Scientist: The target is a YCII-related domain-containing protein from Pseudomonadota.

Target sequence: MLYAVLFTDNLQSASARGRLMPEHLAFLHAHREHIQAAGPLLETSNEQSAGGLWLVEADSADRVLQLVHDDPFWPSGLRESFRILQWRQVFVRDSNGSIA

Starting nanobody, numbered sequentially: EVQLLESGGGLVQPGGSLRLSCAASGRTSSDIDMGWFRQAPGKGREFVATITSIRGTTYYGDSVKGRFTISRDNSKNTAYLQMNSLRAEDTAVYYCAAISPYYALRGPPSAYEYWGQGTQVTVSS

Here is the predicted structure of the unmutated complex.
């Protein structure tokens, strides 16, 4: 099952990002069998930070919740919120144009 | 799905105390944000208190600050509302509320997904 996790960040904790980044990246790598992609989001109007997005393959939303809680960015308070959403892909373009 | 079970309502004299409990069950995590709202006859629901899951941060409505205390026991997925120095104006149906376990906010939530059936608190004047 594919999930999207939307994060917003705590602006008062933005300075902690650099200190926690190595542990965060190690966490993402350790869980790469589930976390298919992860990265920051930016406002299109001014490129200011707008939180983050994960794409996660997991057997359940509870597994995704465990991953969110295990990421150093969450217990440290760097993230202000998260929302776990099931993503049902209706259209996916591959390199040869196949559609299911 | 989260299910909320409230208890502890009743009749109390002005100046008295009462403790409400709200047990969360079903598809739960010890990390859900929980709160209390109240509704007096002919009025909308009024925010009373909330406690966040991660840091246990508490937020109170202005009308109850200093008199009410929200707390939680994560091992039981239960939130408590200790109501002291009760007044006639505190008479209302009190509702427990929770947000989705798949959604968390470190500040006070603006929306709640799950609600209890409510418990009546009556302060006789």
């Amino acid at each position: 099952m594919l999930y999207a996790v939307l994060f917003t960040d705590n602006l008062q904790s933005a300075s902690a990002r650099g200190r926690l980044m190595p542990e965060h990246l190690a966490f993402l790598h350790a869980h790469r069998e589930h976390i298919q992609a992860a990265g920051p989001l930016l406002e299109t109007s001014n490129e200011q930070s707008a939180g983050g997005l994960w794409l996660v393959e997991a057997d359940s939303a509870d597994r995704v919740l465990q991953l969110v809680h295990d990421d150093p960015f969450w217990p440290s308070g760097l993230r202000e919120s998260f929302r776990i959403l099931q993503w049902r892909q209706v259209f996916v373009r591959d390199s040869n144009g196949s559609i299911a | 799905e989260v299910q909320l079970l409230e208890s502890g309502g009743g009749l109390v004299q002005p100046g008295g105390s009462l403790r409400l409990s709200c047990a969360a069950s079903g598809r739960t995590s010890s990390d859900i944000d929980m709160g209390w709202f109240r509704q007096a006859p002919g009025k909308g629901r009024e925010f009373v208190a909330t406690i966040t899951s991660i840091r246990g941060t508490t937020y109170y409505g202005d009308s109850v600050k200093g008199r009410f205390t929200i707390s939680r026991d994560n091992s039981k997925n239960t939130a408590y509302l200790q109501m002291n120095s009760l007044r006639a104006e505190d008479t209302a149906v009190y509702y427990c509320a929770a947000i989705s376990p798949y959604y968390a906010l470190r500040g006070p939530p603006s929306a709640y997904e799950y609600w209890g059936q409510g418990t009546q608190v009556t302060v006789s004047s």

Colleague: All structures and binding outcomes here are computed, not measured.

Scientist: What does A104→F, in the nanobody's CDR3, do?

Colleague: It is predicted to impair binding. A104 rests against the target's W74 and F82 and forms a backbone hydrogen bond with F82. A phenyl ring may be hard to fit there in this design, though the variant's placement is too uncertain to tell.

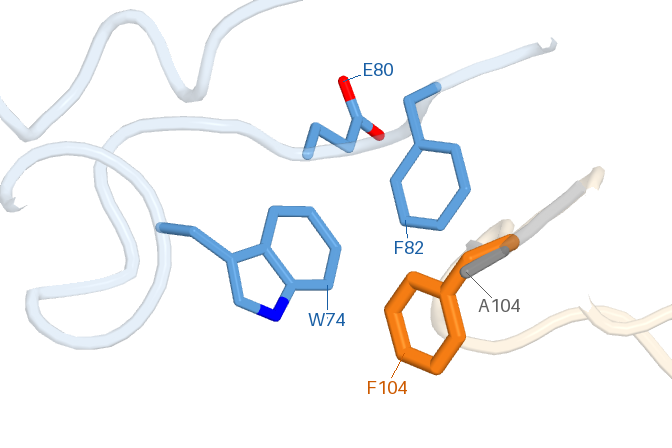
A104→F near target W74, E80 and F82, with the old side chain gray, the new one orange and target residues blue. In every panel, a dashed line is a polar contact in that particular model; the text follows the consensus of the predictions, so the two can differ.

Scientist: And Y103→N with A104→D?

Colleague: Predicted affinity decreases. The nanobody's Y103 normally lies against target R83. This step removes that ring and puts a charge beside the target's aromatic W74 and F82. Either could be costly, and the new contacts are unresolved.

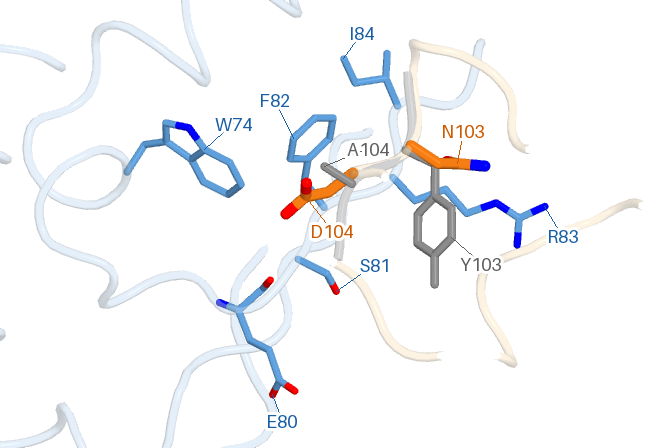
Y103→N and A104→D near target W74, F82 and R83.

Scientist: How about I54→H in CDR2 with R106→I in CDR3?

Colleague: That is a large predicted loss. Binder I54 touches target W74. Binder R106 contacts W74, G77 and E80, hydrogen-bonds to the backbones of W74 and R79, and pairs its own backbone with E80's. Isoleucine's side chain cannot donate hydrogen bonds, but the variant has no reliable placement and histidine may contribute too.

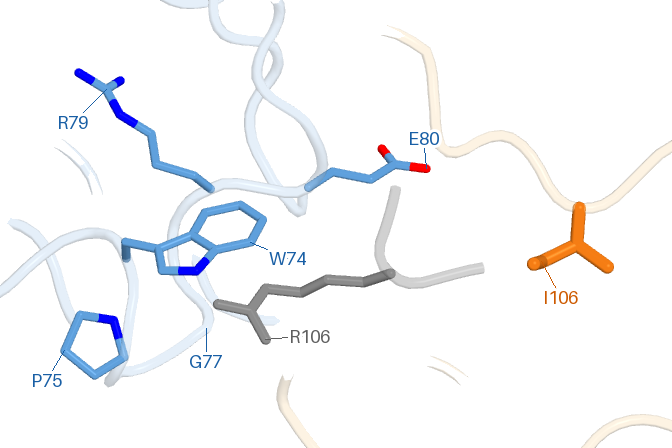
R106→I laid onto the earlier design's pose, near target W74, G77, R79 and E80.

Scientist: What about Y103→D alone?

Colleague: It is expected to hurt. An acid might seem a natural partner for target R83, yet no dependable arrangement emerges. Tyrosine's broad face probably suits that arginine better than a short, charged side chain.

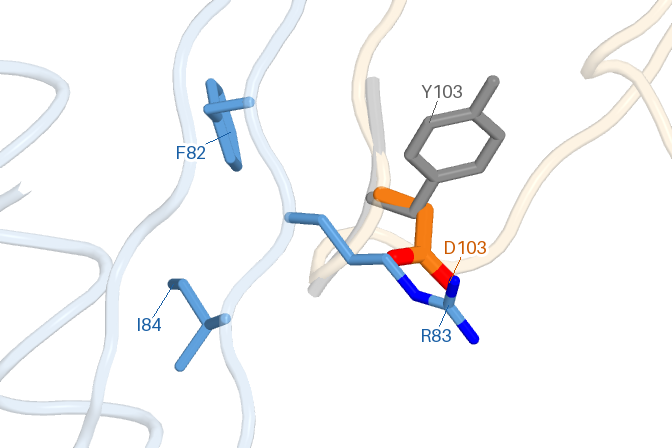
Y103→D near target F82, R83 and I84.

Scientist: What happens with M34→I in CDR1 and L105→P in CDR3?

Colleague: The pair is computed to be unfavorable. Binder M34 has no consistent target contact, and L105 only grazes the target's E80 and S81. The variant's position is uncertain. Proline could distort the loop between two backbone-bonded neighbors, or isoleucine could disturb the nanobody's core.

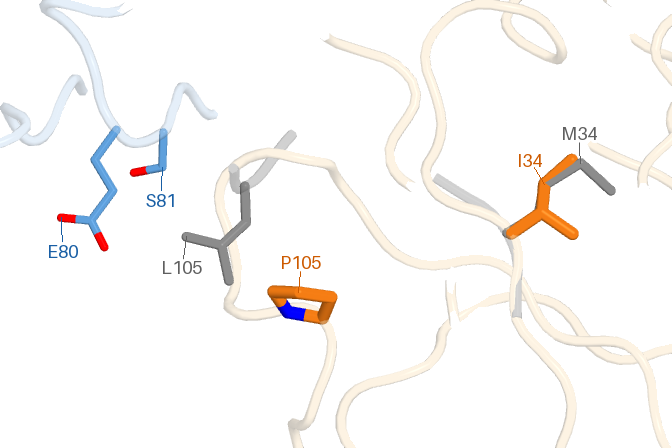
L105→P and M34→I laid onto the earlier design's pose, with target E80 and S81.

Scientist: And methionines, Y103→M and L105→M?

Colleague: Predicted binding weakens, and the complex is poorly defined. A flexible chain may cover target R83 less well than a ring, although the effect cannot be separated from the change at binder position 105.

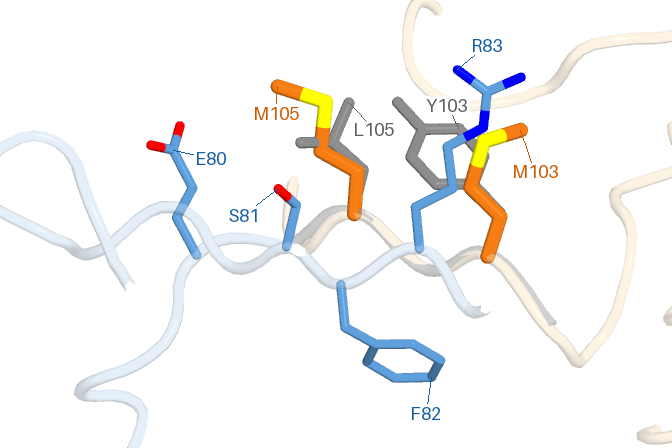
Y103→M and L105→M near target E80, S81 and R83.

Scientist: What comes of R27→S in CDR1 with R106→G?

Colleague: Predicted affinity falls sharply. Binder R27 makes a salt bridge with target D62, and R106 reaches the target's backbone at W74 and R79. Neither replacement has that charge or reach, and no trustworthy binding mode appears.

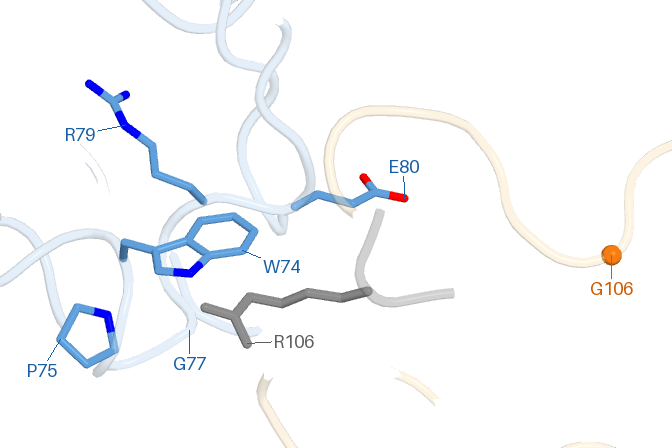
R106→G laid onto the earlier design's pose, near target W74, G77, R79 and E80.

Scientist: Suppose R27→S comes with Y102→G in CDR3?

Colleague: That is predicted to impair binding. Binder Y102 sits against target A61, D62 and I84, hydrogen-bonds to D62 and pairs backbones with I84. Together the substitutions remove two partners of D62, and glycine may loosen the loop. The resulting contacts are unclear.

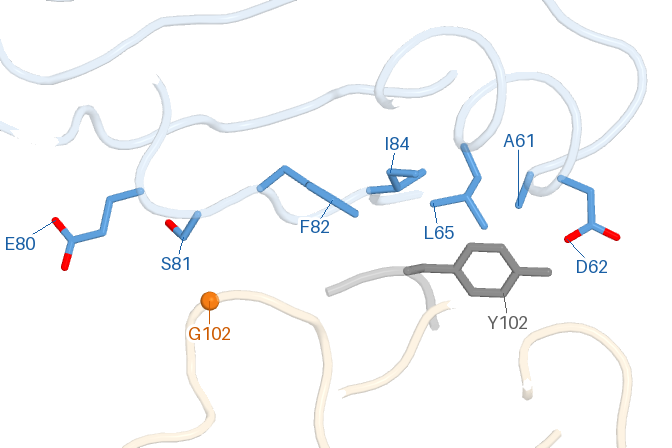
Y102→G laid onto the earlier design's pose, near target A61, D62, L65 and I84.

Scientist: What about P101→K and L105→A, both in CDR3?

Colleague: They bring a predicted gain, making this the best design so far. Binder P101 only brushed target L65 and F82, whereas lysine forms a salt bridge with D62 and lies along L65. Its charged tip and hydrocarbon stem suit that pair. A105, like the leucine, hardly meets the target.

Elsewhere on the binder, T52 picks up target H69, I54 moves from W74 to L65 and Q66, and R106 stops leaning on E80. Lysine is the plausible contributor, but no variant isolates it.

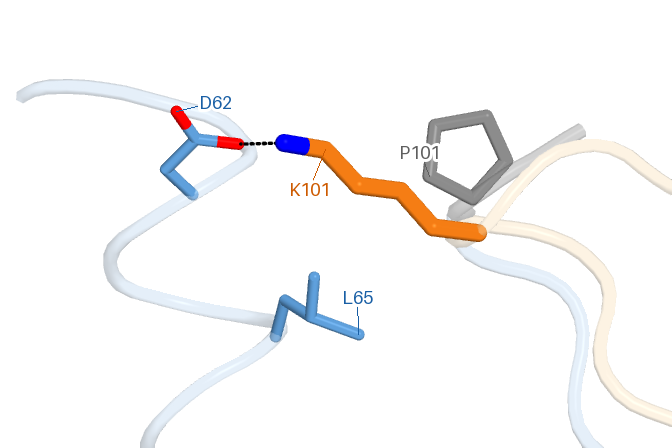
P101→K with target D62 and L65.

Scientist: From that design, what do Y102→F and R106→N do?

Colleague: They are expected to hurt badly. Phenylalanine lacks the hydroxyl available to bond with target D62, and asparagine is probably too short to span the distance to W74 and R79. The variant cannot be placed reliably, and the two effects are inseparable.

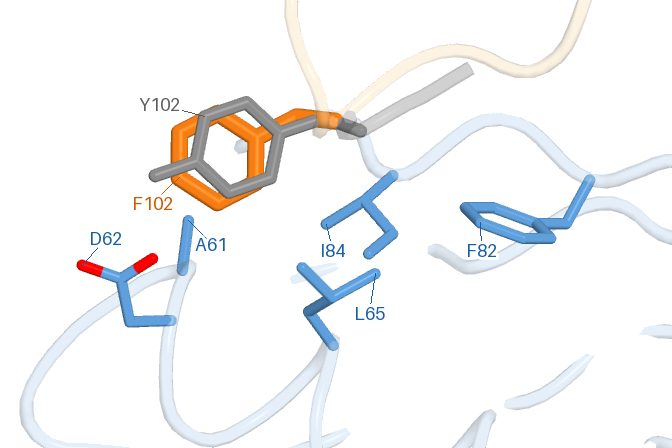
Y102→F near target A61, D62, L65 and I84.

Scientist: And A104→F on this new background?

Colleague: Predicted affinity is essentially unchanged, so alanine stays. F104 keeps the contacts with target W74 and F82, including the backbone bond. Binder Y103 gains target L85, while R106 loses its hold on W74, perhaps an even trade. Compared with the first step, this suggests that tolerance for bulk depends on the surrounding design.

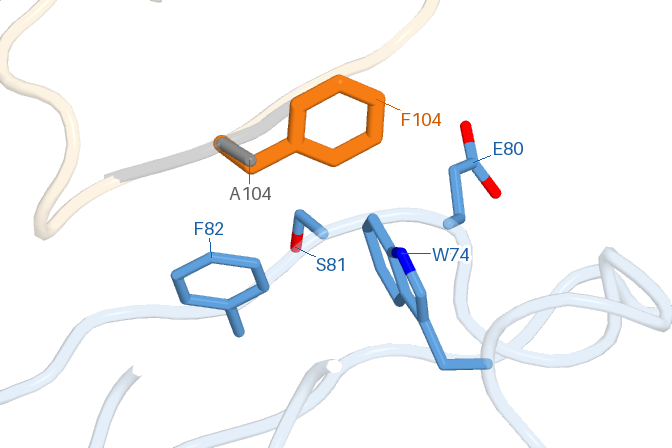
A104→F with target W74, S81 and F82.

Scientist: How do Y103→L and R106→V fare?

Colleague: The result is a predicted loss. Binder L103 still meets target R83, and V106 keeps the backbone pairing with E80. Gone are the hydrogen bonds to W74 and R79 and the contact with W74's surface. That points toward the missing arginine without clearing the leucine.

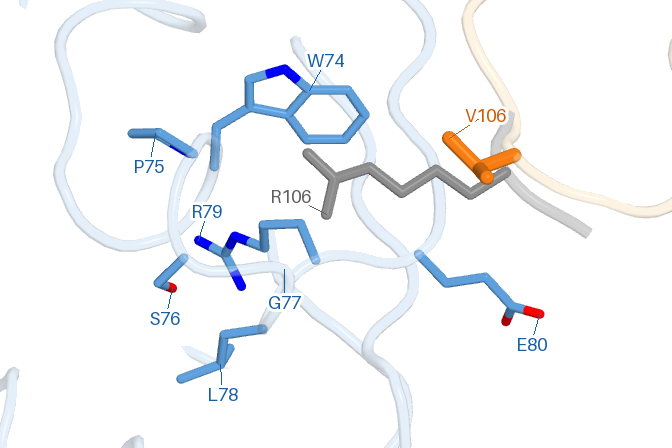
R106→V near target W74, G77, R79 and E80.

Scientist: What does Y59→W in CDR2 do?

Colleague: It makes no appreciable difference to predicted binding and is not kept. Binder Y59 skims target W74 and P75. The larger ring settles against W74, and binder R106 regains its side contact with E80, but extra contact does not necessarily bring a benefit.

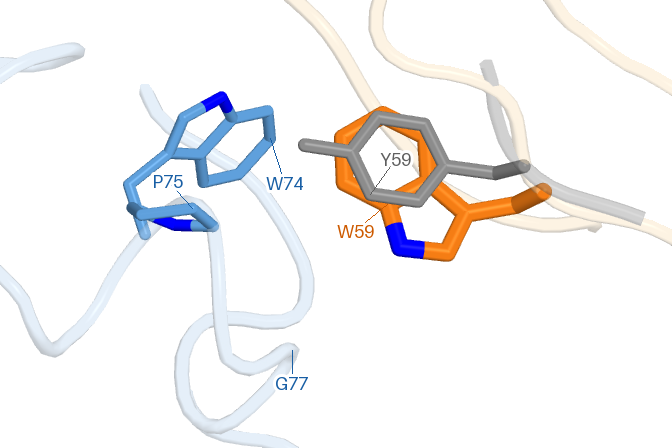
Y59→W near target W74, P75 and G77.

Scientist: And R55→M in CDR2 with G107→D in CDR3?

Colleague: That step is computed to be unfavorable. In the best design so far, binder R55 forms a salt bridge with target D70, while methionine finds no lasting partner. Binder T52 also loses H69, and I54 loses Q66. D107 adds a backbone hydrogen bond to target E80, which glycine hardly reached, and R106 leans on E80 again. The lost bridge may outweigh these additions, or the acid may be unwelcome near E80.

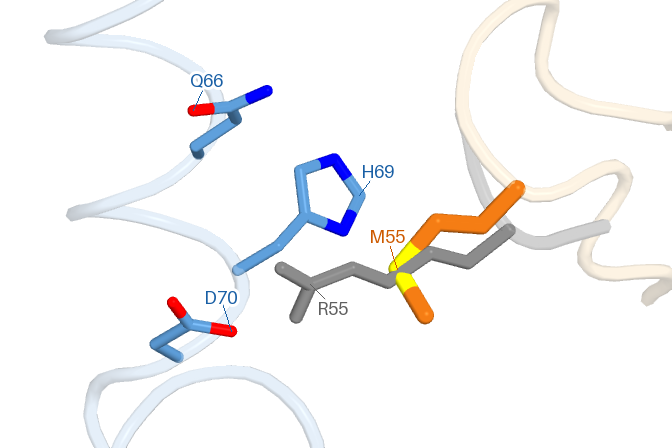
R55→M near target Q66, H69 and D70.

Scientist: What about R106→S by itself?

Colleague: Predicted affinity decreases steeply, with no well-defined complex. This isolates position 106. Serine probably cannot cover target W74 or reach the backbone there and at R79. Every replacement tried here lacks arginine's length and charged tip, and each comes with a predicted loss.

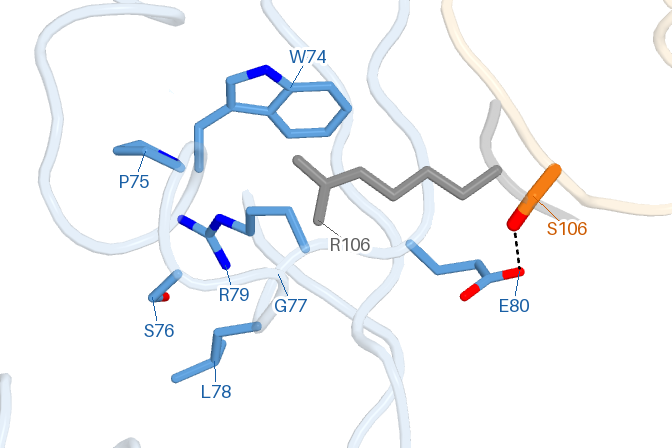
R106→S near target W74, G77, R79 and E80.

Scientist: And S29→F in CDR1?

Colleague: It is predicted to improve binding and is carried forward. Neither serine nor phenylalanine consistently touches the target, so direct contacts do not explain it. Binder Y103 gains target L85 and P108 gains E80, which may reflect an indirect adjustment of the loops.

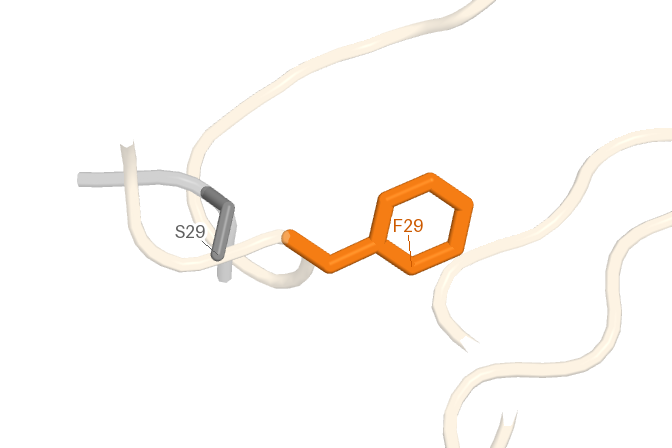
S29→F, with no target residue close enough to be drawn.

Scientist: What do T52→S and I54→V in CDR2 do?

Colleague: They are expected to help, and both are kept. Binder T52 rested on target H69, which serine only brushes. V54 retains isoleucine's contacts with L65 and H69 but gives up Q66. Smaller side chains may sit more comfortably against this helix, though the contacts do not establish why, or which substitution matters.

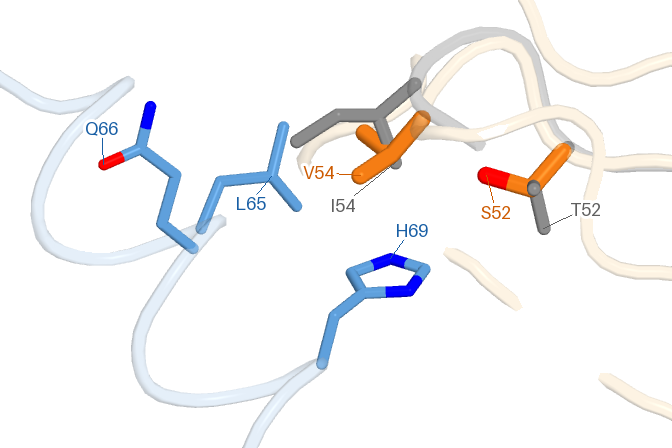
T52→S and I54→V near target L65, Q66 and H69.

Scientist: Which design is best overall?

Colleague: The one carrying S29→F, T52→S, I54→V, P101→K and L105→A. Its predicted binding is far better than the start's, with moderate confidence in the modelled interface.

Final sequence: EVQLLESGGGLVQPGGSLRLSCAASGRTFSDIDMGWFRQAPGKGREFVATISSVRGTTYYGDSVKGRFTISRDNSKNTAYLQMNSLRAEDTAVYYCAAISKYYAARGPPSAYEYWGQGTQVTVSS

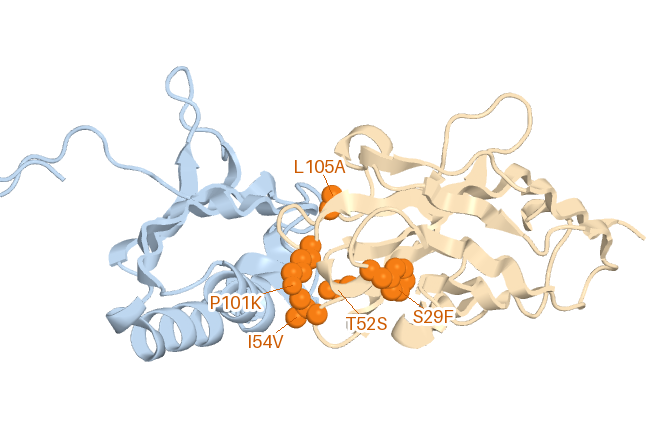
The whole final complex, with the target pale blue, the binder pale orange and side chains that differ from the start as orange spheres.

Scientist: So what does this target want from a binder?

Colleague: The predictions favor a CDR3 that runs along the target's strand, with binder positions 102, 104 and 106 pairing backbones with I84, F82 and E80. Arginine at 106, reaching W74, has the strongest support. Tyrosine suits 102, against A61, D62, L65 and I84, and 103, over R83 and L85. Alanine suffices at 104, beside W74 and F82.

Along the target's helix, the favored design offers K101 to D62, R55 to D70 and a compact hydrophobic V54 to L65 and H69, though these were tested only in pairs. Phenylalanine at binder position 29 appears to help indirectly.

The predictions argue against shortening R106 or putting an acid at 103 and, less certainly, against an acid at 104, proline at 105 or giving up Y102 or R55. Added aromatic bulk at 59 or 104 brings no predicted gain.